The starting design is a 69-residue helical minibinder that rests its second and third helices against a DUF1947 domain-containing protein from Thermoprotei. Every structure and binding effect described here is computed, and none is measured.

Target: MKLVNGGRLQIVPLRKKEVKQLKQTLTTLYPKASQLISDCEEILLIKEGNEEVLVIDGTPAFKLHEGTYIPTLVLIKLRVRDLLPKVVVDEGAVKHIINGADVMIPGIVEFEEFSKDGLVSIWEPKKETPIAIGKALIDSKIMKELKKGKAIKNIHYVGDKVWNLTLKIITKT

Starting design: MSEEMKRILKKFVDIAAKAYSDFKQGKLEPNQVSYRLFQGVDSPLAAEAFAIVNKAVMDKFAAYQKAHQ

Co-folded model of the target and the binder:
Amino acid sequence: MKLVNGGRLQIVPLRKKEVKQLKQTLTTLYPKASQLISDCEEILLIKEGNEEVLVIDGTPAFKLHEGTYIPTLVLIKLRVRDLLPKVVVDEGAVKHIINGADVMIPGIVEFEEFSKDGLVSIWEPKKETPIAIGKALIDSKIMKELKKGKAIKNIHYVGDKVWNLTLKIITKT
Amino acid sequence: MSEEMKRILKKFVDIAAKAYSDFKQGKLEPNQVSYRLFQGVDSPLAAEAFAIVNKAVMDKFAAYQKAHQ
Repeated sequence: MKLVNGGRLQIVPLRKKEVKQLKQTLTTLYPKASQLISDCEEILLIKEGNEEVLVIDGTPAFKLHEGTYIPTLVLIKLRVRDLLPKVVVDEGAVKHIINGADVMIPGIVEFEEFSKDGLVSIWEPKKETPIAIGKALIDSKIMKELKKGKAIKNIHYVGDKVWNLTLKIITKT
Repeated sequence: MSEEMKRILKKFVDIAAKAYSDFKQGKLEPNQVSYRLFQGVDSPLAAEAFAIVNKAVMDKFAAYQKAHQ
């Protein structure tokens, strides 16, 4: 991705009822983050252009994607590494994925069980760093029967717009 | 700035310097540099250092690209 200027950050006020509803929704969607979400002292909504990020106690934790909040790479790397099923890709695939490419079946070297339309975290071969968040296009149970094709749609990756927004948030706190 | 933060920043600056050299040689794209830096993030303090260094190196990339367009 090429470098671009970001827009101005806008902090959107949230009412107490809205915060309570967000916590309820997020803990239902992401049970492994439930203690982080339930125990947090502050949730902020930050907007820049068309990107929206929920900041939980200073961590830019969730981004808005097609009407739903999904976890960010920062959340998974720093706070909840096993939040989503992991999909490990080969070294050759890494540079394409951090450029926004979808994950192809031949590029997957290891995976945890996932359902079609479920979220997965995509990891480099050493399993030290998540590089993308994806939405499964197929059920993992049929993965070994297929030899080619798209497995996972790339929806958030290192260097995308929301990634840059998460970095701005970190440096401002 | 604490001495711990200075040591952590030095680590990321060294990674960024090598990556910037590789970028100038056409061996890396900017997102690959961000990826190399992100790999080093293992704590909240390291995340702060990472964000600082990443911004600085991306600014250098933009300046280099403009100068050589």

The binder's second helix reaches from the target's Ile98 to its Lys77 and Trp163. Its third helix lies along a hydrophobic stretch of target helix formed by Trp163, Leu167 and Ile170. Each mutant is compared with the baseline, the best design up to that point.

Which way does V41I shift affinity, given that the binder's loop residue Val41 only grazes the target's Lys77 and Leu78? Downward; predicted affinity drops. Isoleucine settles against both residues and forms a backbone hydrogen bond to Lys77. These closer contacts do not explain the loss, and valine stays.

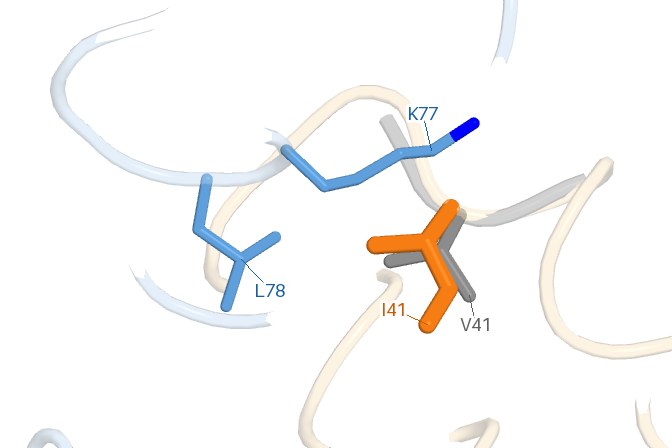
V41I is shown with the old side chain in gray, the new one in orange, and the target's Lys77 and Leu78 in blue. In every panel, a dashed line is a polar contact in that particular model; some don't hold up in repeat predictions, and the text doesn't count them.

How does A51E, where the binder's third helix meets the target's Ile170, affect recognition? Predicted recognition suffers badly, and no reliable bound arrangement emerges. A larger, charged side chain probably fits poorly against this hydrophobic surface, so alanine remains.

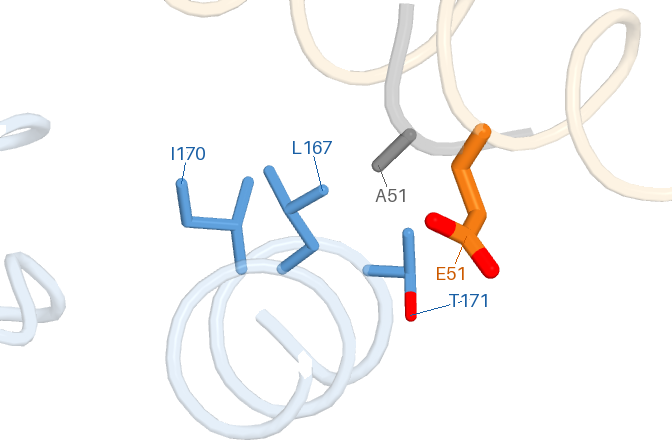
A51E appears beside the target's Leu167, Ile170 and Thr171.

The binder's Phe38, on the second helix, nestles among the target's Leu73, Lys77, Thr129 and Trp163, with a backbone hydrogen bond to Lys77. Does F38E make the binder stickier? No, it is predicted to be far less sticky, and its placement becomes uncertain. Glutamate likely brings charge into a site suited to a nonpolar ring.

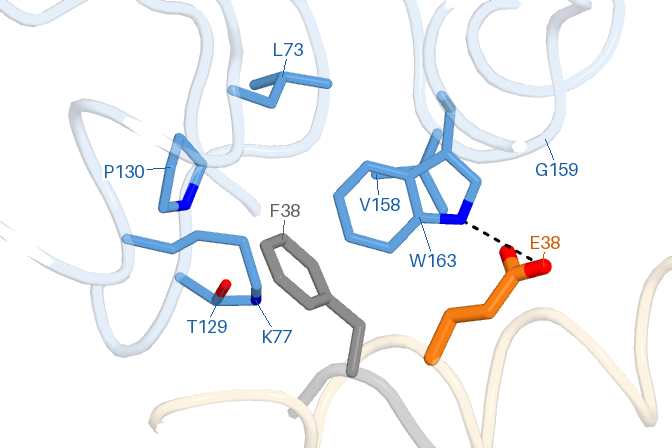
F38E is shown among target residues including Leu73, Lys77, Thr129 and Trp163.

In which direction does affinity move when F38Q replaces the same ring with a neutral amide? Sharply downward, by prediction, again without a dependable model of the complex. Charge alone therefore seems insufficient to explain the previous result, and losing the ring's hydrophobic surface probably matters too.

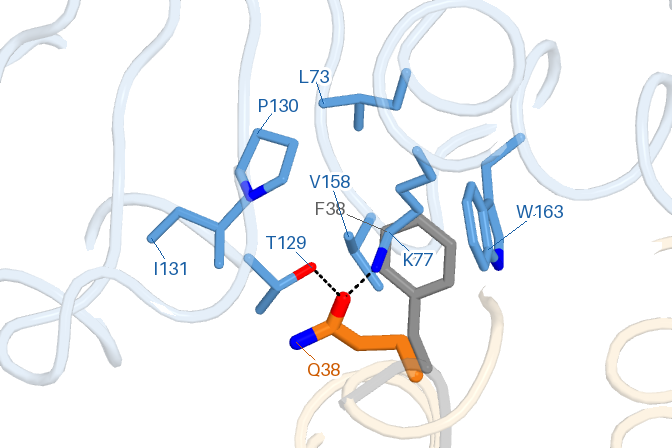
F38Q is shown with target neighbours including Leu73, Thr129, Ile131 and Trp163.

The binder's Asn31, on the second helix, touches the target's Ile98 and hydrogen-bonds to its backbone. What does N31L do to recognition? Modelled recognition suffers greatly, leaving the binder's position unresolved. Leucine is similar in size, but its side chain cannot hydrogen-bond, which suggests that asparagine serves as a polar anchor. Asn31 is retained.

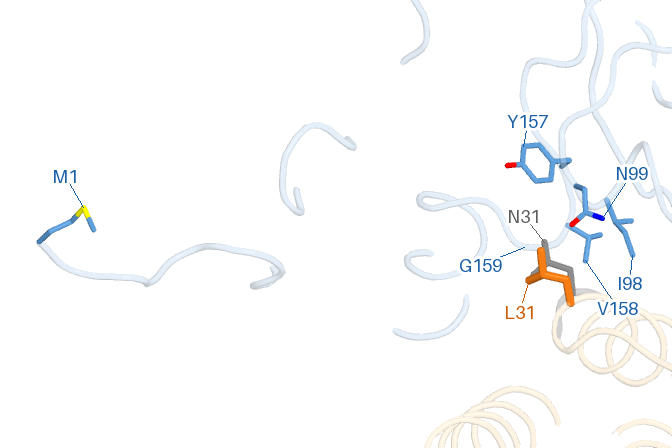
N31L appears near target residues including Ile98, Asn99 and Gly159.

Is the binder stickier with F38V, which puts a small hydrophobic group where its ring meets the target's Leu73 and Trp163? No, computed binding is far weaker, with no trustworthy fit. Valine is probably too short to fill the site, and the baseline keeps Phe38.

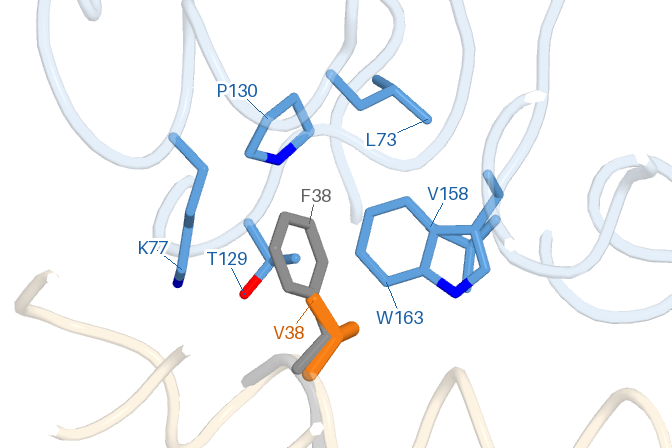
F38V is drawn with target residues including Leu73, Lys77, Val158 and Trp163.

Where does E48K take affinity, given that Glu48 on the binder's third helix only brushes the target's Ile170? Upward; predicted affinity rises greatly, and this mutant becomes the baseline. Lysine hydrogen-bonds to the backbone of Thr173, at the end of the target chain. The gain may come from that bond, or from removing a negative charge near the target's hydrophobic helix face and C-terminus.

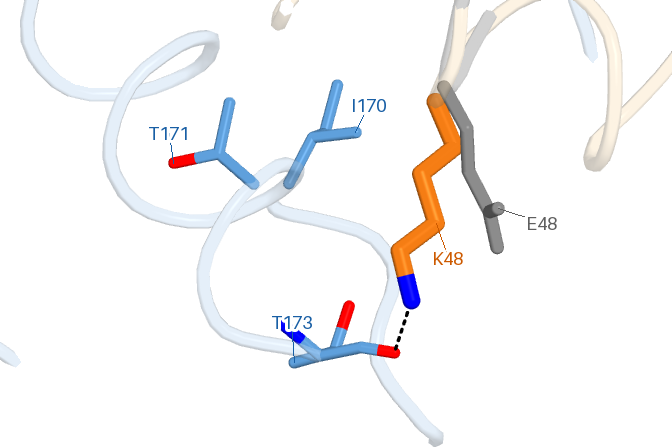
E48K is shown beside the target's Ile170, Thr171 and Thr173.

Does recognition change with Q65K, at a position on the binder's third helix with no lasting target contact? Predicted recognition looks essentially the same. Lysine also stays clear of the target, which probably explains the lack of effect, and the mutation is not kept.

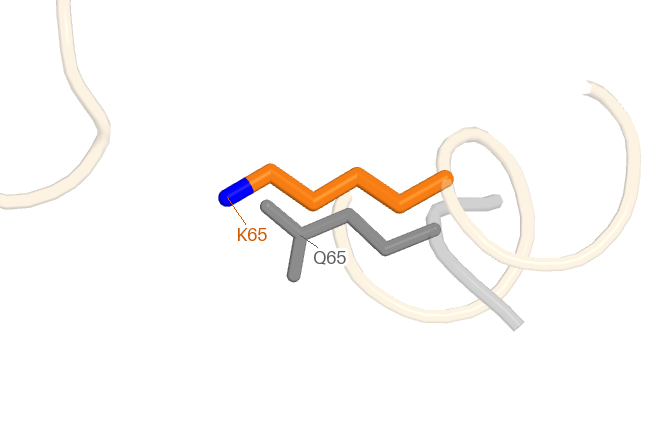
Q65K is shown with no target residue near enough to draw.

Does N54I, where the binder's third helix leans on the target's Leu167, make it stickier? No, it is modelled as much less sticky, so asparagine stays. Isoleucine still meets Leu167, and the binder's Met58 gains contact with the target's Met1. The branched side chain may fit awkwardly, but the contacts offer no clear cause.

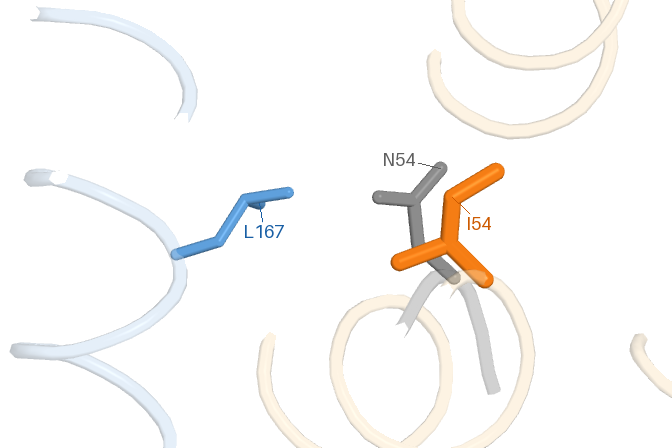
N54I appears next to the target's Leu167.

Tyr35, on the binder's second helix, lies against the target's Val94, Ile98, Glu124 and Ile131. Which way does Y35L move affinity? Upward; affinity is expected to rise, and the mutation joins E48K in the baseline. Leucine keeps Ile98 and Ile131 and trades the others for the target's Val158, while the binder's Phe38 loses its backbone hydrogen bond. A compact aliphatic side chain may suit this hydrophobic cluster better.

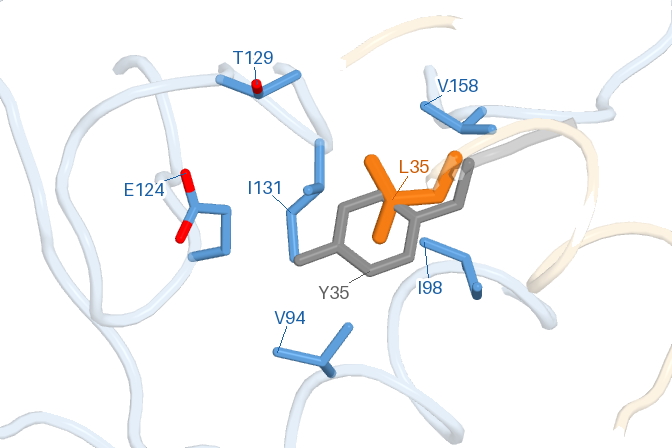
Y35L is shown among target residues including Val94, Ile98, Glu124, Ile131 and Val158.

How well does the binder recognise the target after V41Q, which replaces the loop valine skimming the target's Lys77 and Leu78? Less well, by prediction, so the baseline holds. Glutamine makes the same closer contacts and backbone hydrogen bond as isoleucine. The binder's Lys48 also reaches the target's Thr171, while its Ala47 loses the target's Leu78. A larger loop residue may disturb how the neighbouring helix sits.

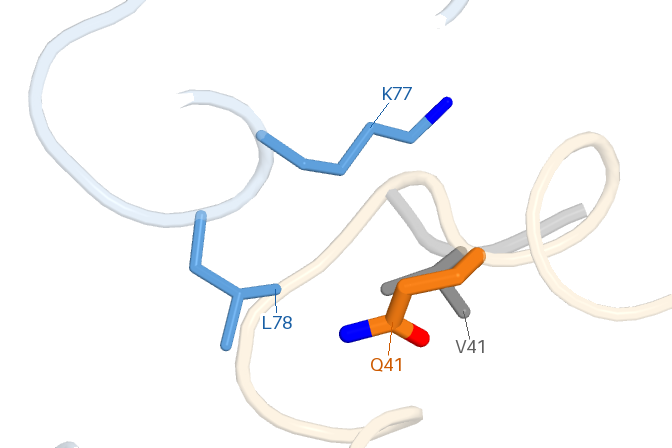
V41Q appears beside the target's Lys77 and Leu78.

Does N54Q, lengthening the binder's amide side chain beside the target's Leu167, add stickiness? No, the mutant is predicted to be less sticky and is set aside. Glutamine reaches the target's Trp163 as well as Leu167. Together with the isoleucine result, this hints that there is little room for extra bulk.

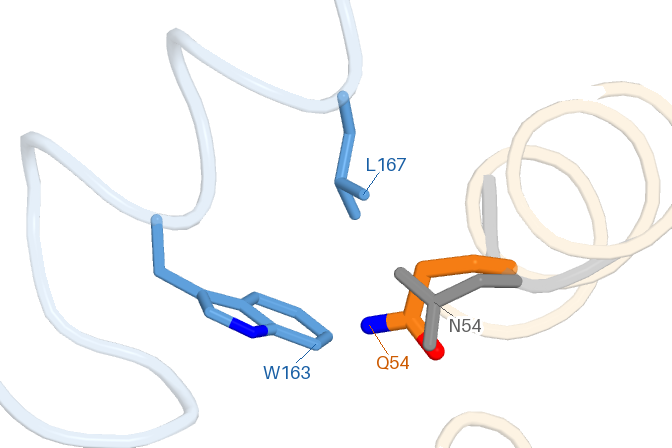
N54Q is drawn with the target's Trp163 and Leu167.

How does affinity shift with F50M, which replaces a ring on the binder's third helix resting against the target's Trp163 and Leu167? Upward; computed affinity rises, and the mutation is carried forward. Methionine touches the same residues, so the contacts alone do not explain the gain. Its flexible, nonpolar chain may follow their surface more closely.

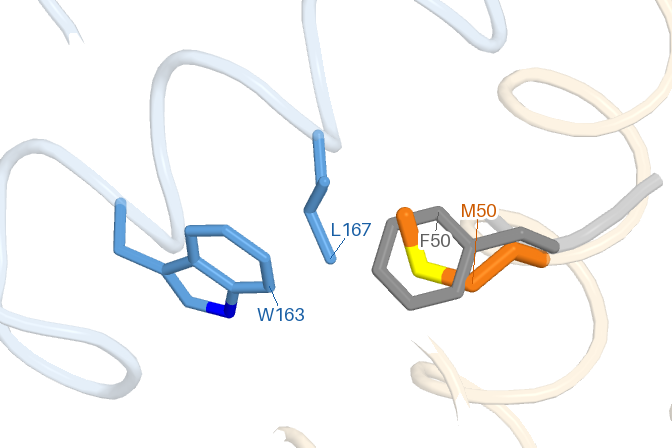
F50M is shown against the target's Trp163 and Leu167.

What happens to recognition with V13S, on the binder's first helix, where valine has no persistent contact with the target? Modelled recognition is about the same, and valine is retained. Serine makes no lasting contact either, consistent with a position outside the interface.

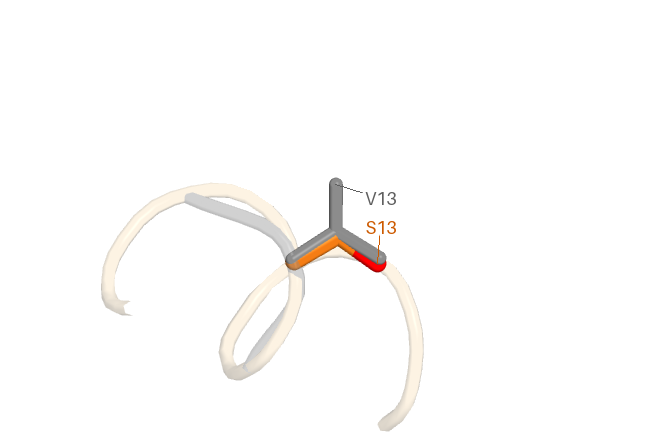
V13S appears without target residues, since none lies close enough.

The binder's Leu35 sits among the target's Ile98, Ile131 and Val158. Does L35D make it stickier? No, predicted binding is far weaker, and leucine stays. Aspartate retains only Ile98, and the binder's Asn31 loses touch with the target's Gly159. A short, charged side chain probably leaves the hydrophobic patch poorly covered and is costly to bury.

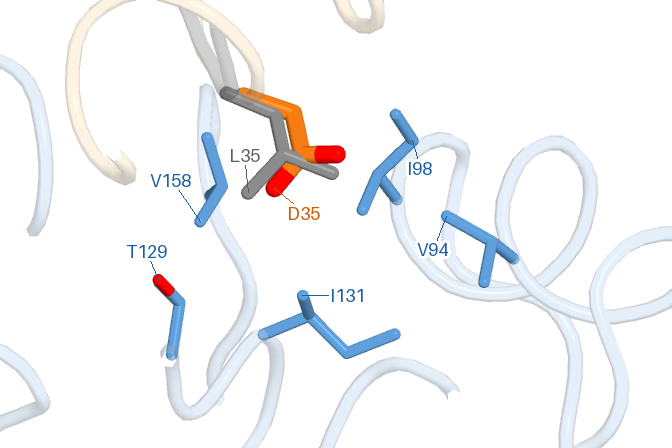
L35D is shown with target residues including Ile98, Ile131 and Val158.

In the current baseline, the binder's Lys48 rests on the target's Ile170 without its earlier hydrogen bond. Which way does K48M push affinity? Neither way; predicted affinity is about unchanged, and lysine remains. Methionine also lies against Ile170, suggesting that positive charge is dispensable here.

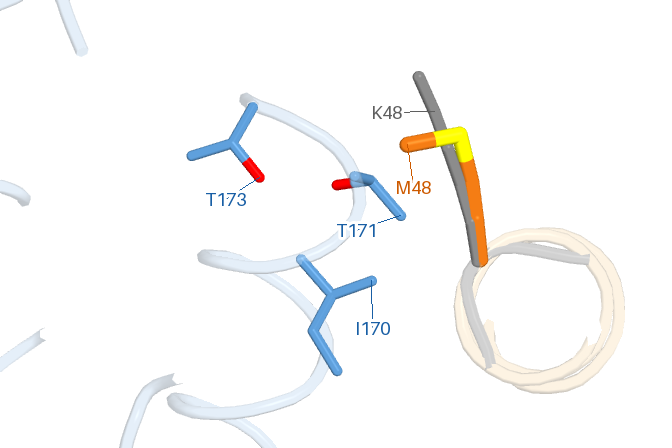
K48M appears near the target's Ile170, Thr171 and Thr173.

How does K48L, replacing that same lysine beside the target's Ile170, affect recognition? Computed recognition is much the same, so the baseline stands. Leucine touches the target's Thr171 as well as Ile170. Since lysine, methionine and leucine fare alike, the benefit of E48K probably comes mostly from removing glutamate.

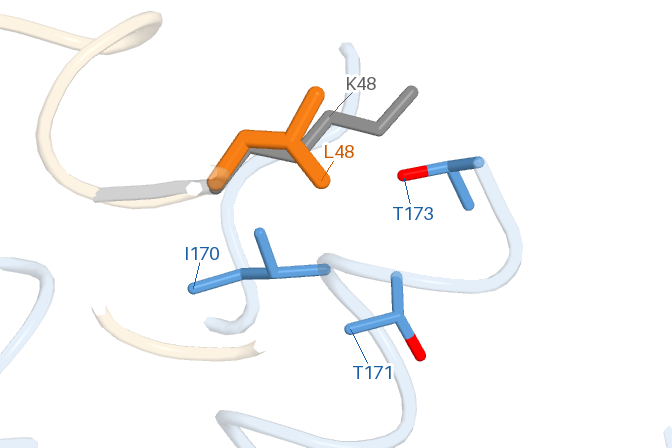
K48L is drawn beside the target's Ile170, Thr171 and Thr173.

Which design comes out best overall? It carries Y35L, E48K and F50M, has a confidently modelled interface, and is predicted to bind far better than the start.

Final design: MSEEMKRILKKFVDIAAKAYSDFKQGKLEPNQVSLRLFQGVDSPLAAKAMAIVNKAVMDKFAAYQKAHQ

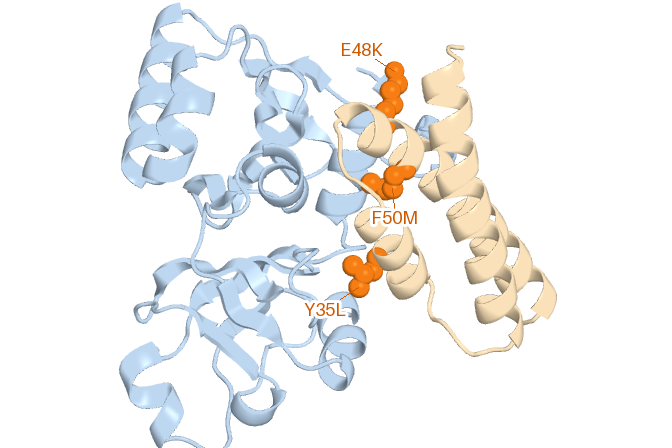
The whole final complex shows the target in pale blue and the binder in pale orange, with side chains that differ from the start as orange spheres.

What does this target want from a binder? On the binder's second helix, the predictions favor Asn31 for its hydrogen bond to the target's Ile98 backbone, leucine at 35 for the target's Ile98, Ile131 and Val158, and a large hydrophobic ring at 38 beside the target's Leu73 and Trp163. On the third helix, they favor flexible, nonpolar Met50, small Ala51 and compact Asn54, facing the target's Trp163, Leu167 and Ile170. Lysine, methionine and leucine serve about equally at binder position 48.

The predictions argue against acidic side chains at binder positions 35, 38, 48 and 51, against shrinking Phe38 or giving up the Asn31 hydrogen bond, and against extra bulk at 41 or 54, even when it adds contacts.